Engineer: The target is a prevent-host-death protein from Methyloceanibacter marginalis, possibly just one domain. The binder is a nanobody, and both chains are numbered sequentially.

Target: MNAEPPFEIVGRQHGRPARLAIRCKDSHHWLCLTLREFESQMRFRQTLRDAVAYSDPPIPCPDALREPVSEEQWDAWFKKALGDFKEKEQSQ

Starting nanobody: QVQLQESGGGLVQAGGSLRLSCAVSGSISGIEVVGWYRQAPGKQREFVASIFNGVETTYRDSVKGRFTISRDNAKNTVYLQMNSLKPEDTAVYYCNANERSPSRPYYFYGYWGQGTQVTVSS

The predicted pose of the binder on its target:
């Protein structure tokens, strides 16, 4: 089990709805999703895989996504990413 | 059309400082995320720092406390102040600017500069 998610929430843009800015660590893409879209997970998982698959310039598939990812692994990654972001917001 | 030009790289002794600039041409008003990345020979490009909405900064752990990213909207420029430089900071540094994509609603569209060489000698 890899504790470090292949993505990081870096910020929140206020609005209706508010949107998150999310960095894809391996493909160097940036994603923009609402918190609801991120928490649904299915939309975000597909968006993340598409960012890796269609990167420009091309990158090798990152180790974290090379194999099917278990539900337990996704849950750990989402909890870690949200926890880190929440901690960052509270300390700013 | 957005174009990026990095500058400010060079040769510096360990412990020294450099200030990188990323001049953004075209319409900067739509640029929401600017990042700095670096790539050493034989290695993959890696994240260094980002600034979101001109205020929210994020840093790679190994540079936190030594590097500072900032944005000057009046000059259409993003800076990376690099202090306490180490030989392992030697790389080509790339600026990356991102705007919302109208055709891909969950993605930013990213632009890349050509890079500026930073060499830190021991």
């Amino acid at each position: 089990m890899n504790a470090e998610p292949p993505f990081e929430i870096v910020g929140r843009q206020h609005g209706r709805p508010a949107r998150l800015a999310i960095r894809c660590k391996d493909s160097h893409h940036w994603l923009c999703l609402t918190l609801r879209e991120f928490e649904s997970q299915m939309r975000f998982r597909q968006t993340l895989r598409d960012a890796v698959a269609y990167s420009d310039p091309p990158i090798p598939c990152p180790d974290a996504l090379r194999e099917p990812v278990s539900e337990e692994q996704w849950d750990a990654w989402f909890k870690k990413a949200l926890g880190d972001f929440k901690e960052k917001e509270q300390s700013q | 059309q957005v174009q990026l030009q990095e500058s400010g790289g060079g040769l510096v002794q360990a412990g020294g400082s450099l200030r990188l600039s990323c001049a953004v041409s075209g319409s900067i008003s739509g640029i929401e995320v600017v990042g700095w990345y670096r790539q050493a020979p034989g290695k993959q490009r890696e994240f260094v720092a980002s600034i979101f909405n001109g205020v929210e900064t994020t840093y790679r752990d190994s540079v936190k406390g030594r590097f500072t990213i900032s944005r000057d909207n009046a000059k259409n420029t993003v800076y990376l102040q690099m202090n306490s430089l180490k030989p392992e900071d030697t790389a080509v540094y790339y600026c990356n600017a991102n705007e919302r994509s109208p055709s891909r609603p969950y993605y930013f569209y990213g632009y890349w500069g050509q890079g500026t060489q930073v060499t830190v000698s021991s």

Where is the site?

Analyst: It centres on the target's strands around Trp30, with neighbouring loops and helices. Every structure and binding effect here is a model prediction, not an experimental finding.

Engineer: The binder's CDR2 residues Ser50, Phe52 and Thr58 touch target Trp30, Gly11 to Gln13, and Val10, respectively. Do S50I, F52H and T58M tighten or loosen binding?

Analyst: They loosen it greatly, by prediction. No reliable pose emerges, so the contacts offer no explanation.

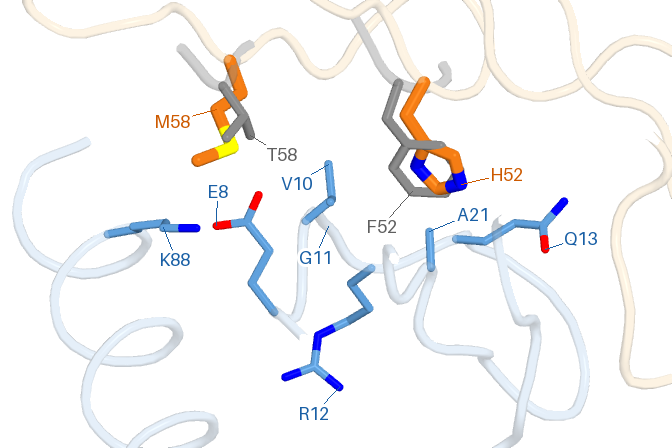
F52H and T58M near target Val10, Gln13 and Lys88, with old side chains grey, new ones orange and target residues blue. These views use one predicted model apiece and draw its polar contacts as dashes; a bond that most other predictions lack is treated as absent in the text.

Engineer: Binder Thr58 also hydrogen-bonds to target Lys88. How does T58V alone rank against the starting design?

Analyst: The start is predicted to bind far more strongly. Valine still meets target Val10 but lacks the hydroxyl for Lys88, which may explain why hydrogen bonds elsewhere also disappear.

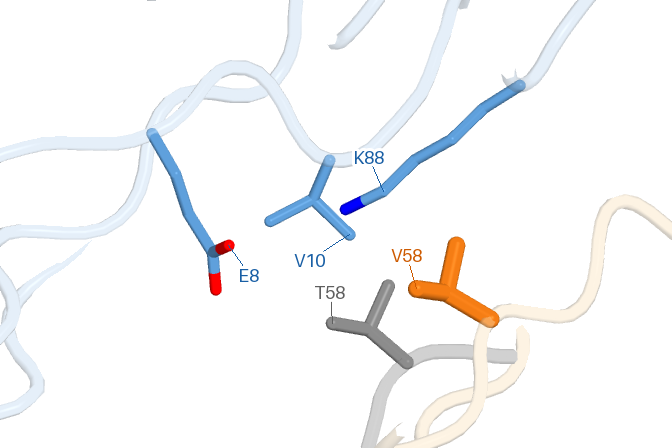
T58V beside target Glu8, Val10 and Lys88.

Engineer: Binder Glu32, in CDR1, grazes target Gln13. In CDR3, Tyr106 pairs backbones with target Cys32, and Tyr107 lies against target Leu31, Thr47 and Ala51. Are E32K, Y106H and Y107N favourable?

Analyst: No, they are predicted to be very unfavourable, with no dependable pose. Shrinking both tyrosines could cost packing, but the charge reversal may also contribute.

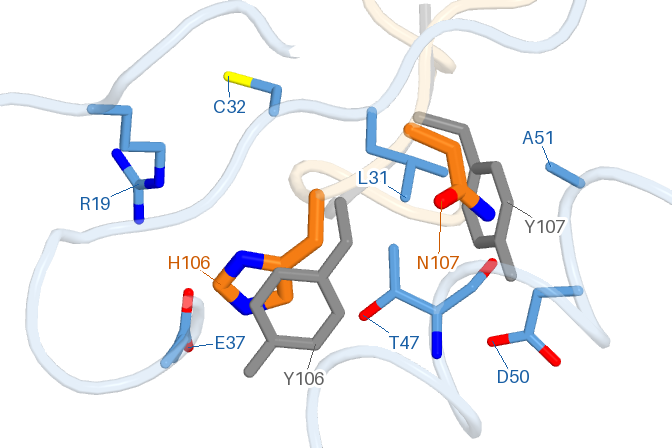
Y106H and Y107N near target Leu31, Cys32 and Thr47.

Engineer: Binder Gly110, in CDR3, has no lasting contact. Does G110S hurt binding?

Analyst: No, it is predicted to help, giving a new best design so far. Serine only brushes target His28 and Trp30, and contacts elsewhere come and go. Perhaps replacing flexible glycine steadies the loop.

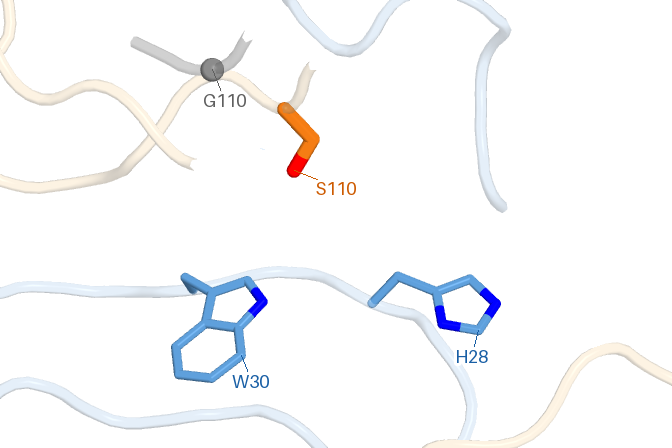
G110S beside target His28 and Trp30.

Engineer: Binder Glu56, in CDR2, bonds to target Arg12's backbone and sits near the like-charged Glu89. Binder Phe108 covers target Trp30 to Cys32. Does the E56W, F108E variant hold on more tightly?

Analyst: Yes, in the model, so both changes stay. Trp56 rests against target Gly11, Phe85, Lys88, Glu89 and Gln92, plausibly replacing repulsion with packing. CDR3 slides: binder Pro105, Tyr107 and Glu108 now pair backbones with target Cys32, Trp30 and Asp56, respectively. Either change could be responsible.

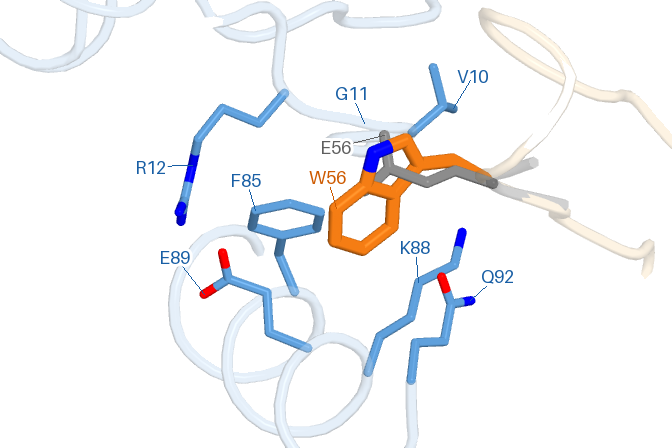
E56W near target Gly11, Phe85 and Glu89.

Engineer: Binder Tyr107 now covers target Trp30, Leu31 and Cys32. What's the verdict on Y107F?

Analyst: Unfavourable, with much weaker predicted binding. Phenylalanine keeps the same contacts, so they don't explain the apparent need for the hydroxyl.

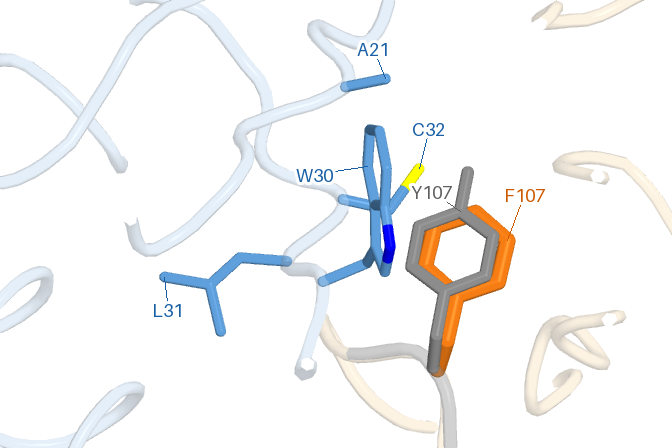
Y107F against target Trp30, Leu31 and Cys32.

Engineer: Binder Ser29, in CDR1, has no steady partner, Trp56 lies by target Phe85, and Thr58 bonds to target Lys88. Is binding tightened or loosened by S29F, W56E and T58S?

Analyst: Sharply loosened, the prediction suggests. Phe29 finds no partner, and Ser58 bonds to target Glu8 and Lys88. Glu56 sits near target Glu89 again, and CDR3 releases target Asp56. Repulsion and lost packing may contribute.

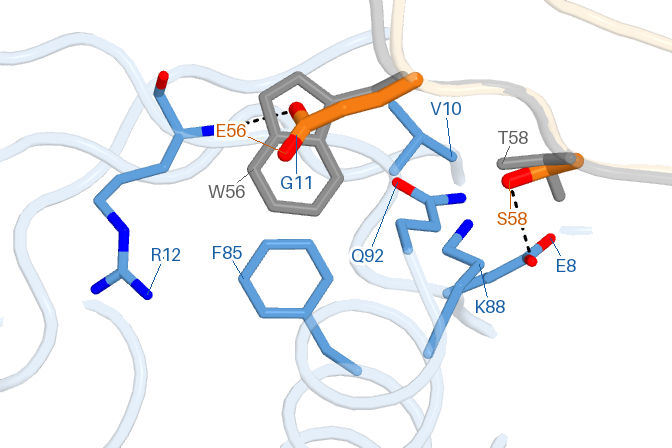
W56E and T58S near target Glu8, Phe85 and Lys88.

Engineer: Y107S removes the binder's ring over target Trp30 to Cys32. Which is stronger, this or the best design so far?

Analyst: The best design so far, by a wide computed margin. Serine keeps the backbone pairing with target Trp30 but loses Leu31 and Cys32. Since phenylalanine also falls short, both ring and hydroxyl seem to matter.

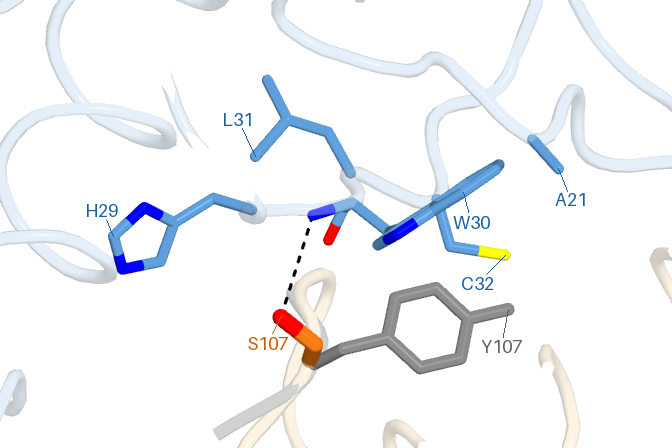
Y107S beside target Trp30, Leu31 and Cys32.

Engineer: Binder Tyr109 leans on target Asp56, and Tyr107 on target Trp30 to Cys32. Is Y107F with Y109L favourable?

Analyst: No, predicted binding falls steeply. Phe107 retains only target Leu31, Leu109 has no steady contact, and the backbone bonds to target Asp56 vanish. Y107F is costly alone, so leucine's share is unclear.

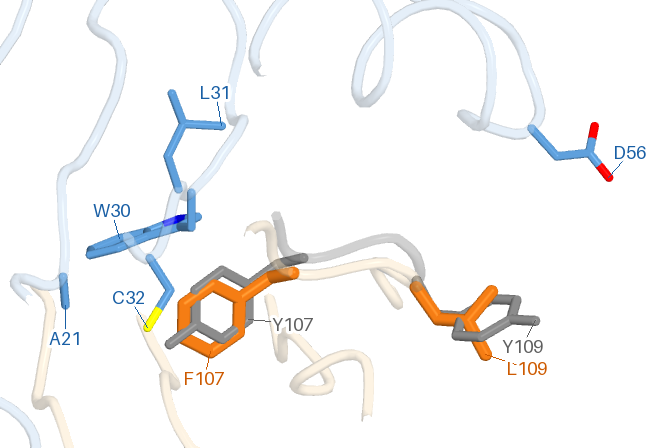
Y107F and Y109L near target Trp30, Leu31 and Asp56.

Engineer: At CDR3's base, binder Asn96 skims target Trp30 and Asn98 rests on it. Do N96D and N98R hurt?

Analyst: Yes, modelled binding suffers badly. The binder shifts, with both new residues bonding to target His28 and Arg98 also to target Ser55. Those bonds may not repay the cost of bringing charges into the interface.

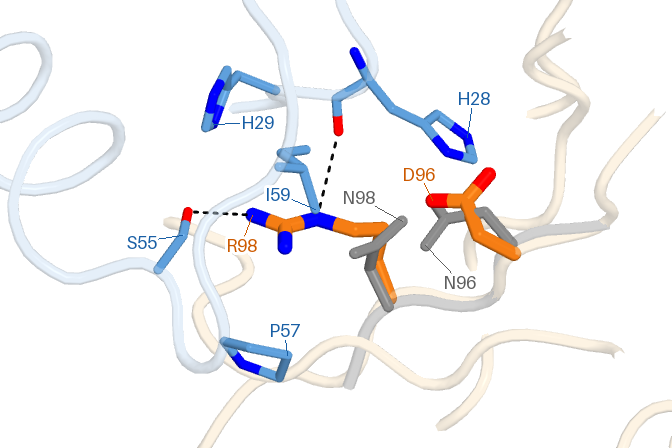
N96D and N98R near target His28 and Ser55, with the old binder laid onto the new pose.

Engineer: Binder Ser50 and Asn96 both border target Trp30. Does the S50K, N96R variant grip more tightly?

Analyst: Seemingly not; its predicted grip is far looser, and no convincing pose forms. Long, positive side chains may crowd that tryptophan.

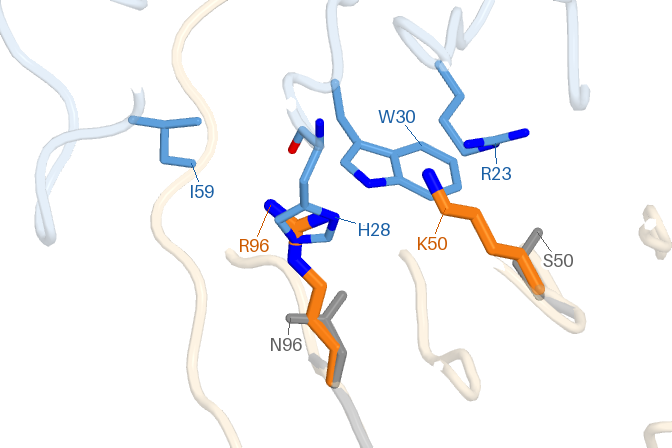
S50K and N96R near target His28 and Trp30, with the variant laid onto the earlier pose.

Engineer: Binder Val33, in CDR1, touches target Trp30, Phe52 touches target Gly11 to Gln13 and Ala21, and Trp56 reaches target Phe85. What's the verdict on V33L, F52M and W56E?

Analyst: Strongly unfavourable, as computed. Leu33 adds target Val10 and Met52 keeps its predecessor's partners, but Glu56 again neighbours target Glu89, and contacts with target Asp56 are lost. W56E is a suspect, though it isn't isolated.

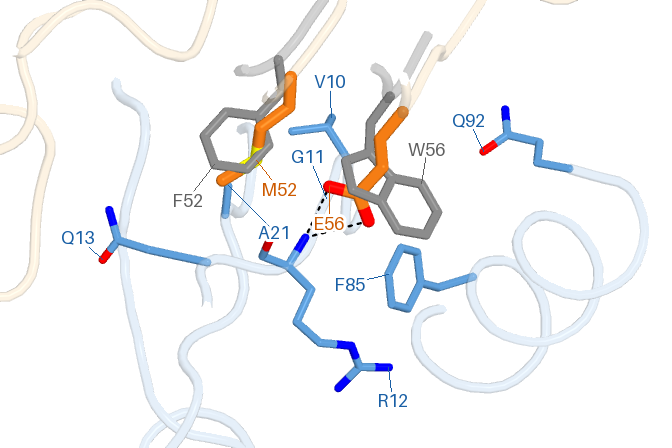
W56E and F52M near target Gly11, Gln13 and Phe85.

Engineer: Binder Tyr107 and Glu108 pair backbones with target Trp30 and Asp56, respectively. Do Y107K and E108R tighten or loosen binding?

Analyst: They loosen it severely in the model, leaving no trustworthy pose. That fits a need for tyrosine, though the added positive charge could also matter.

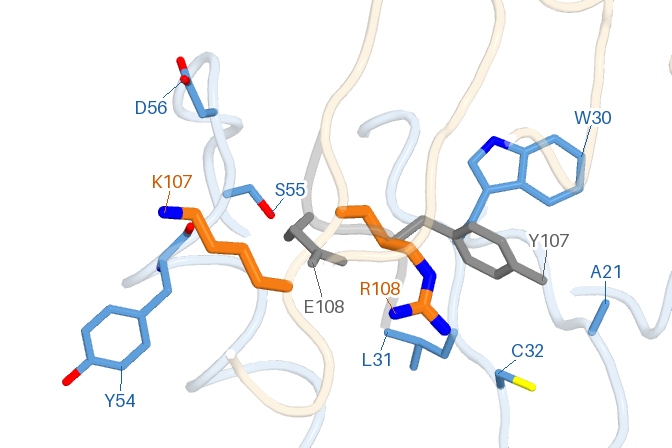
Y107K and E108R near target Trp30 and Asp56, with the variant laid onto the earlier pose.

Engineer: Binder Glu32 now bonds to target Gln13, while Trp56 meets target Phe85 and Glu108 target Asp56. How do E32I, W56E and E108F rank?

Analyst: Far below the best design so far in predicted strength. Ile32 and Glu56 make only glancing contact, and CDR3 slips back, with Phe108 on target Trp30. Undoing the earlier pair probably contributes, as may losing the Gln13 bond.

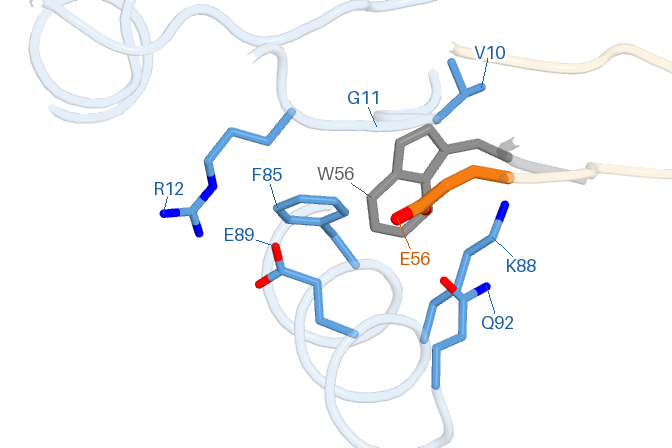
W56E near target Gly11, Phe85 and Glu89.

Engineer: Binder Phe52 covers target Gly11 to Gln13, Thr58 bonds to target Lys88, and Tyr107 covers target Trp30. Are F52E, T58S and Y107T favourable?

Analyst: No, they are expected to weaken binding greatly, and no credible pose appears. Losing two aromatic rings may remove too much packing.

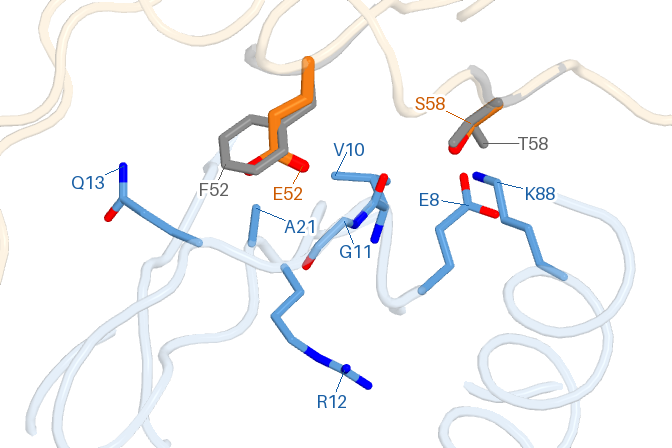
F52E and T58S near target Val10, Gln13 and Lys88, with the variant laid onto the earlier pose.

Engineer: Binder Phe52 also touches target Ala21, Asn96 skims target Trp30, and Tyr109 leans on target Asp56. Do F52L, N96H and Y109K hurt?

Analyst: No, predicted binding improves, and all three stay. The binder repositions: Leu52 meets target Gln13, Ala21 and Trp30, His96 sits against target Pro57, and Lys109 has no steady partner. The new pose may fit better, but no single change can take the credit.

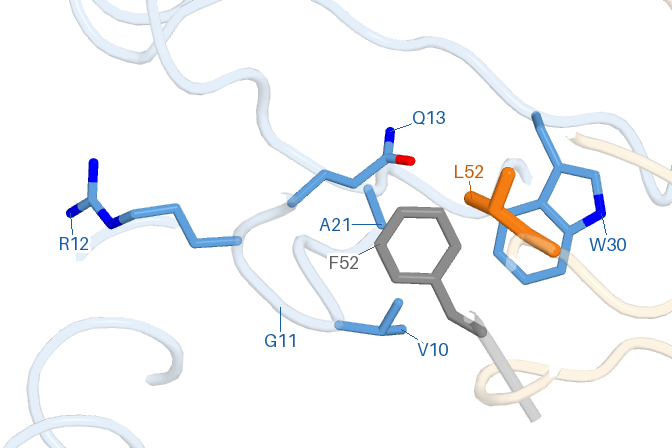
F52L beside target Gln13, Ala21 and Trp30.

Engineer: Which design is best overall?

Analyst: That variant, carrying F52L, E56W, N96H, F108E, Y109K and G110S. Its interface is confidently modelled, and it is predicted to bind far better than the start.

Final nanobody: QVQLQESGGGLVQAGGSLRLSCAVSGSISGIEVVGWYRQAPGKQREFVASILNGVWTTYRDSVKGRFTISRDNAKNTVYLQMNSLKPEDTAVYYCHANERSPSRPYYEKSYWGQGTQVTVSS

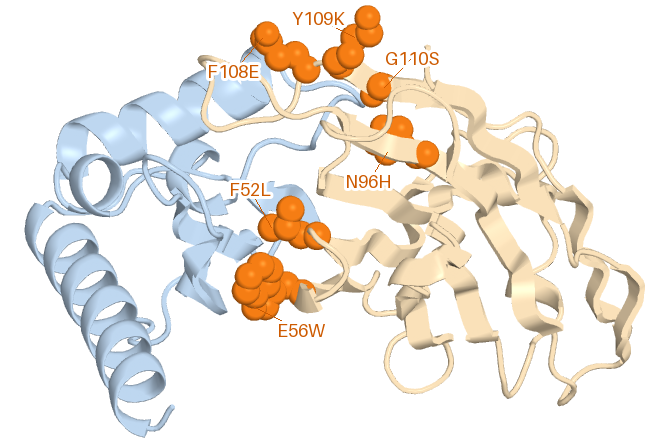
The whole final complex, with the target pale blue, the binder pale orange and side chains differing from the start as orange spheres.

Engineer: What does this target want from a binder?

Analyst: The predictions favour hydrophobic and aromatic packing around target Trp30, here from binder Val33, Leu52, Trp56 and Tyr107, with a small, hydrogen-bonding Ser50 alongside. They favour threonine at binder position 58, which now bonds to target His28. In CDR3, Pro105 pairs backbones with target Cys32, while Asn98, Tyr107 and Ser110 bond to target Asp56. The rings of binder Tyr37, His96 and Trp112 settle on target Pro57.

They disfavour replacing binder Tyr107, even with phenylalanine, or swapping Thr58 for valine, although both findings come from earlier poses. Glutamate at binder position 56 and long, positive side chains at 50, 96 or 98 also look worth avoiding, though that evidence comes only from combined changes.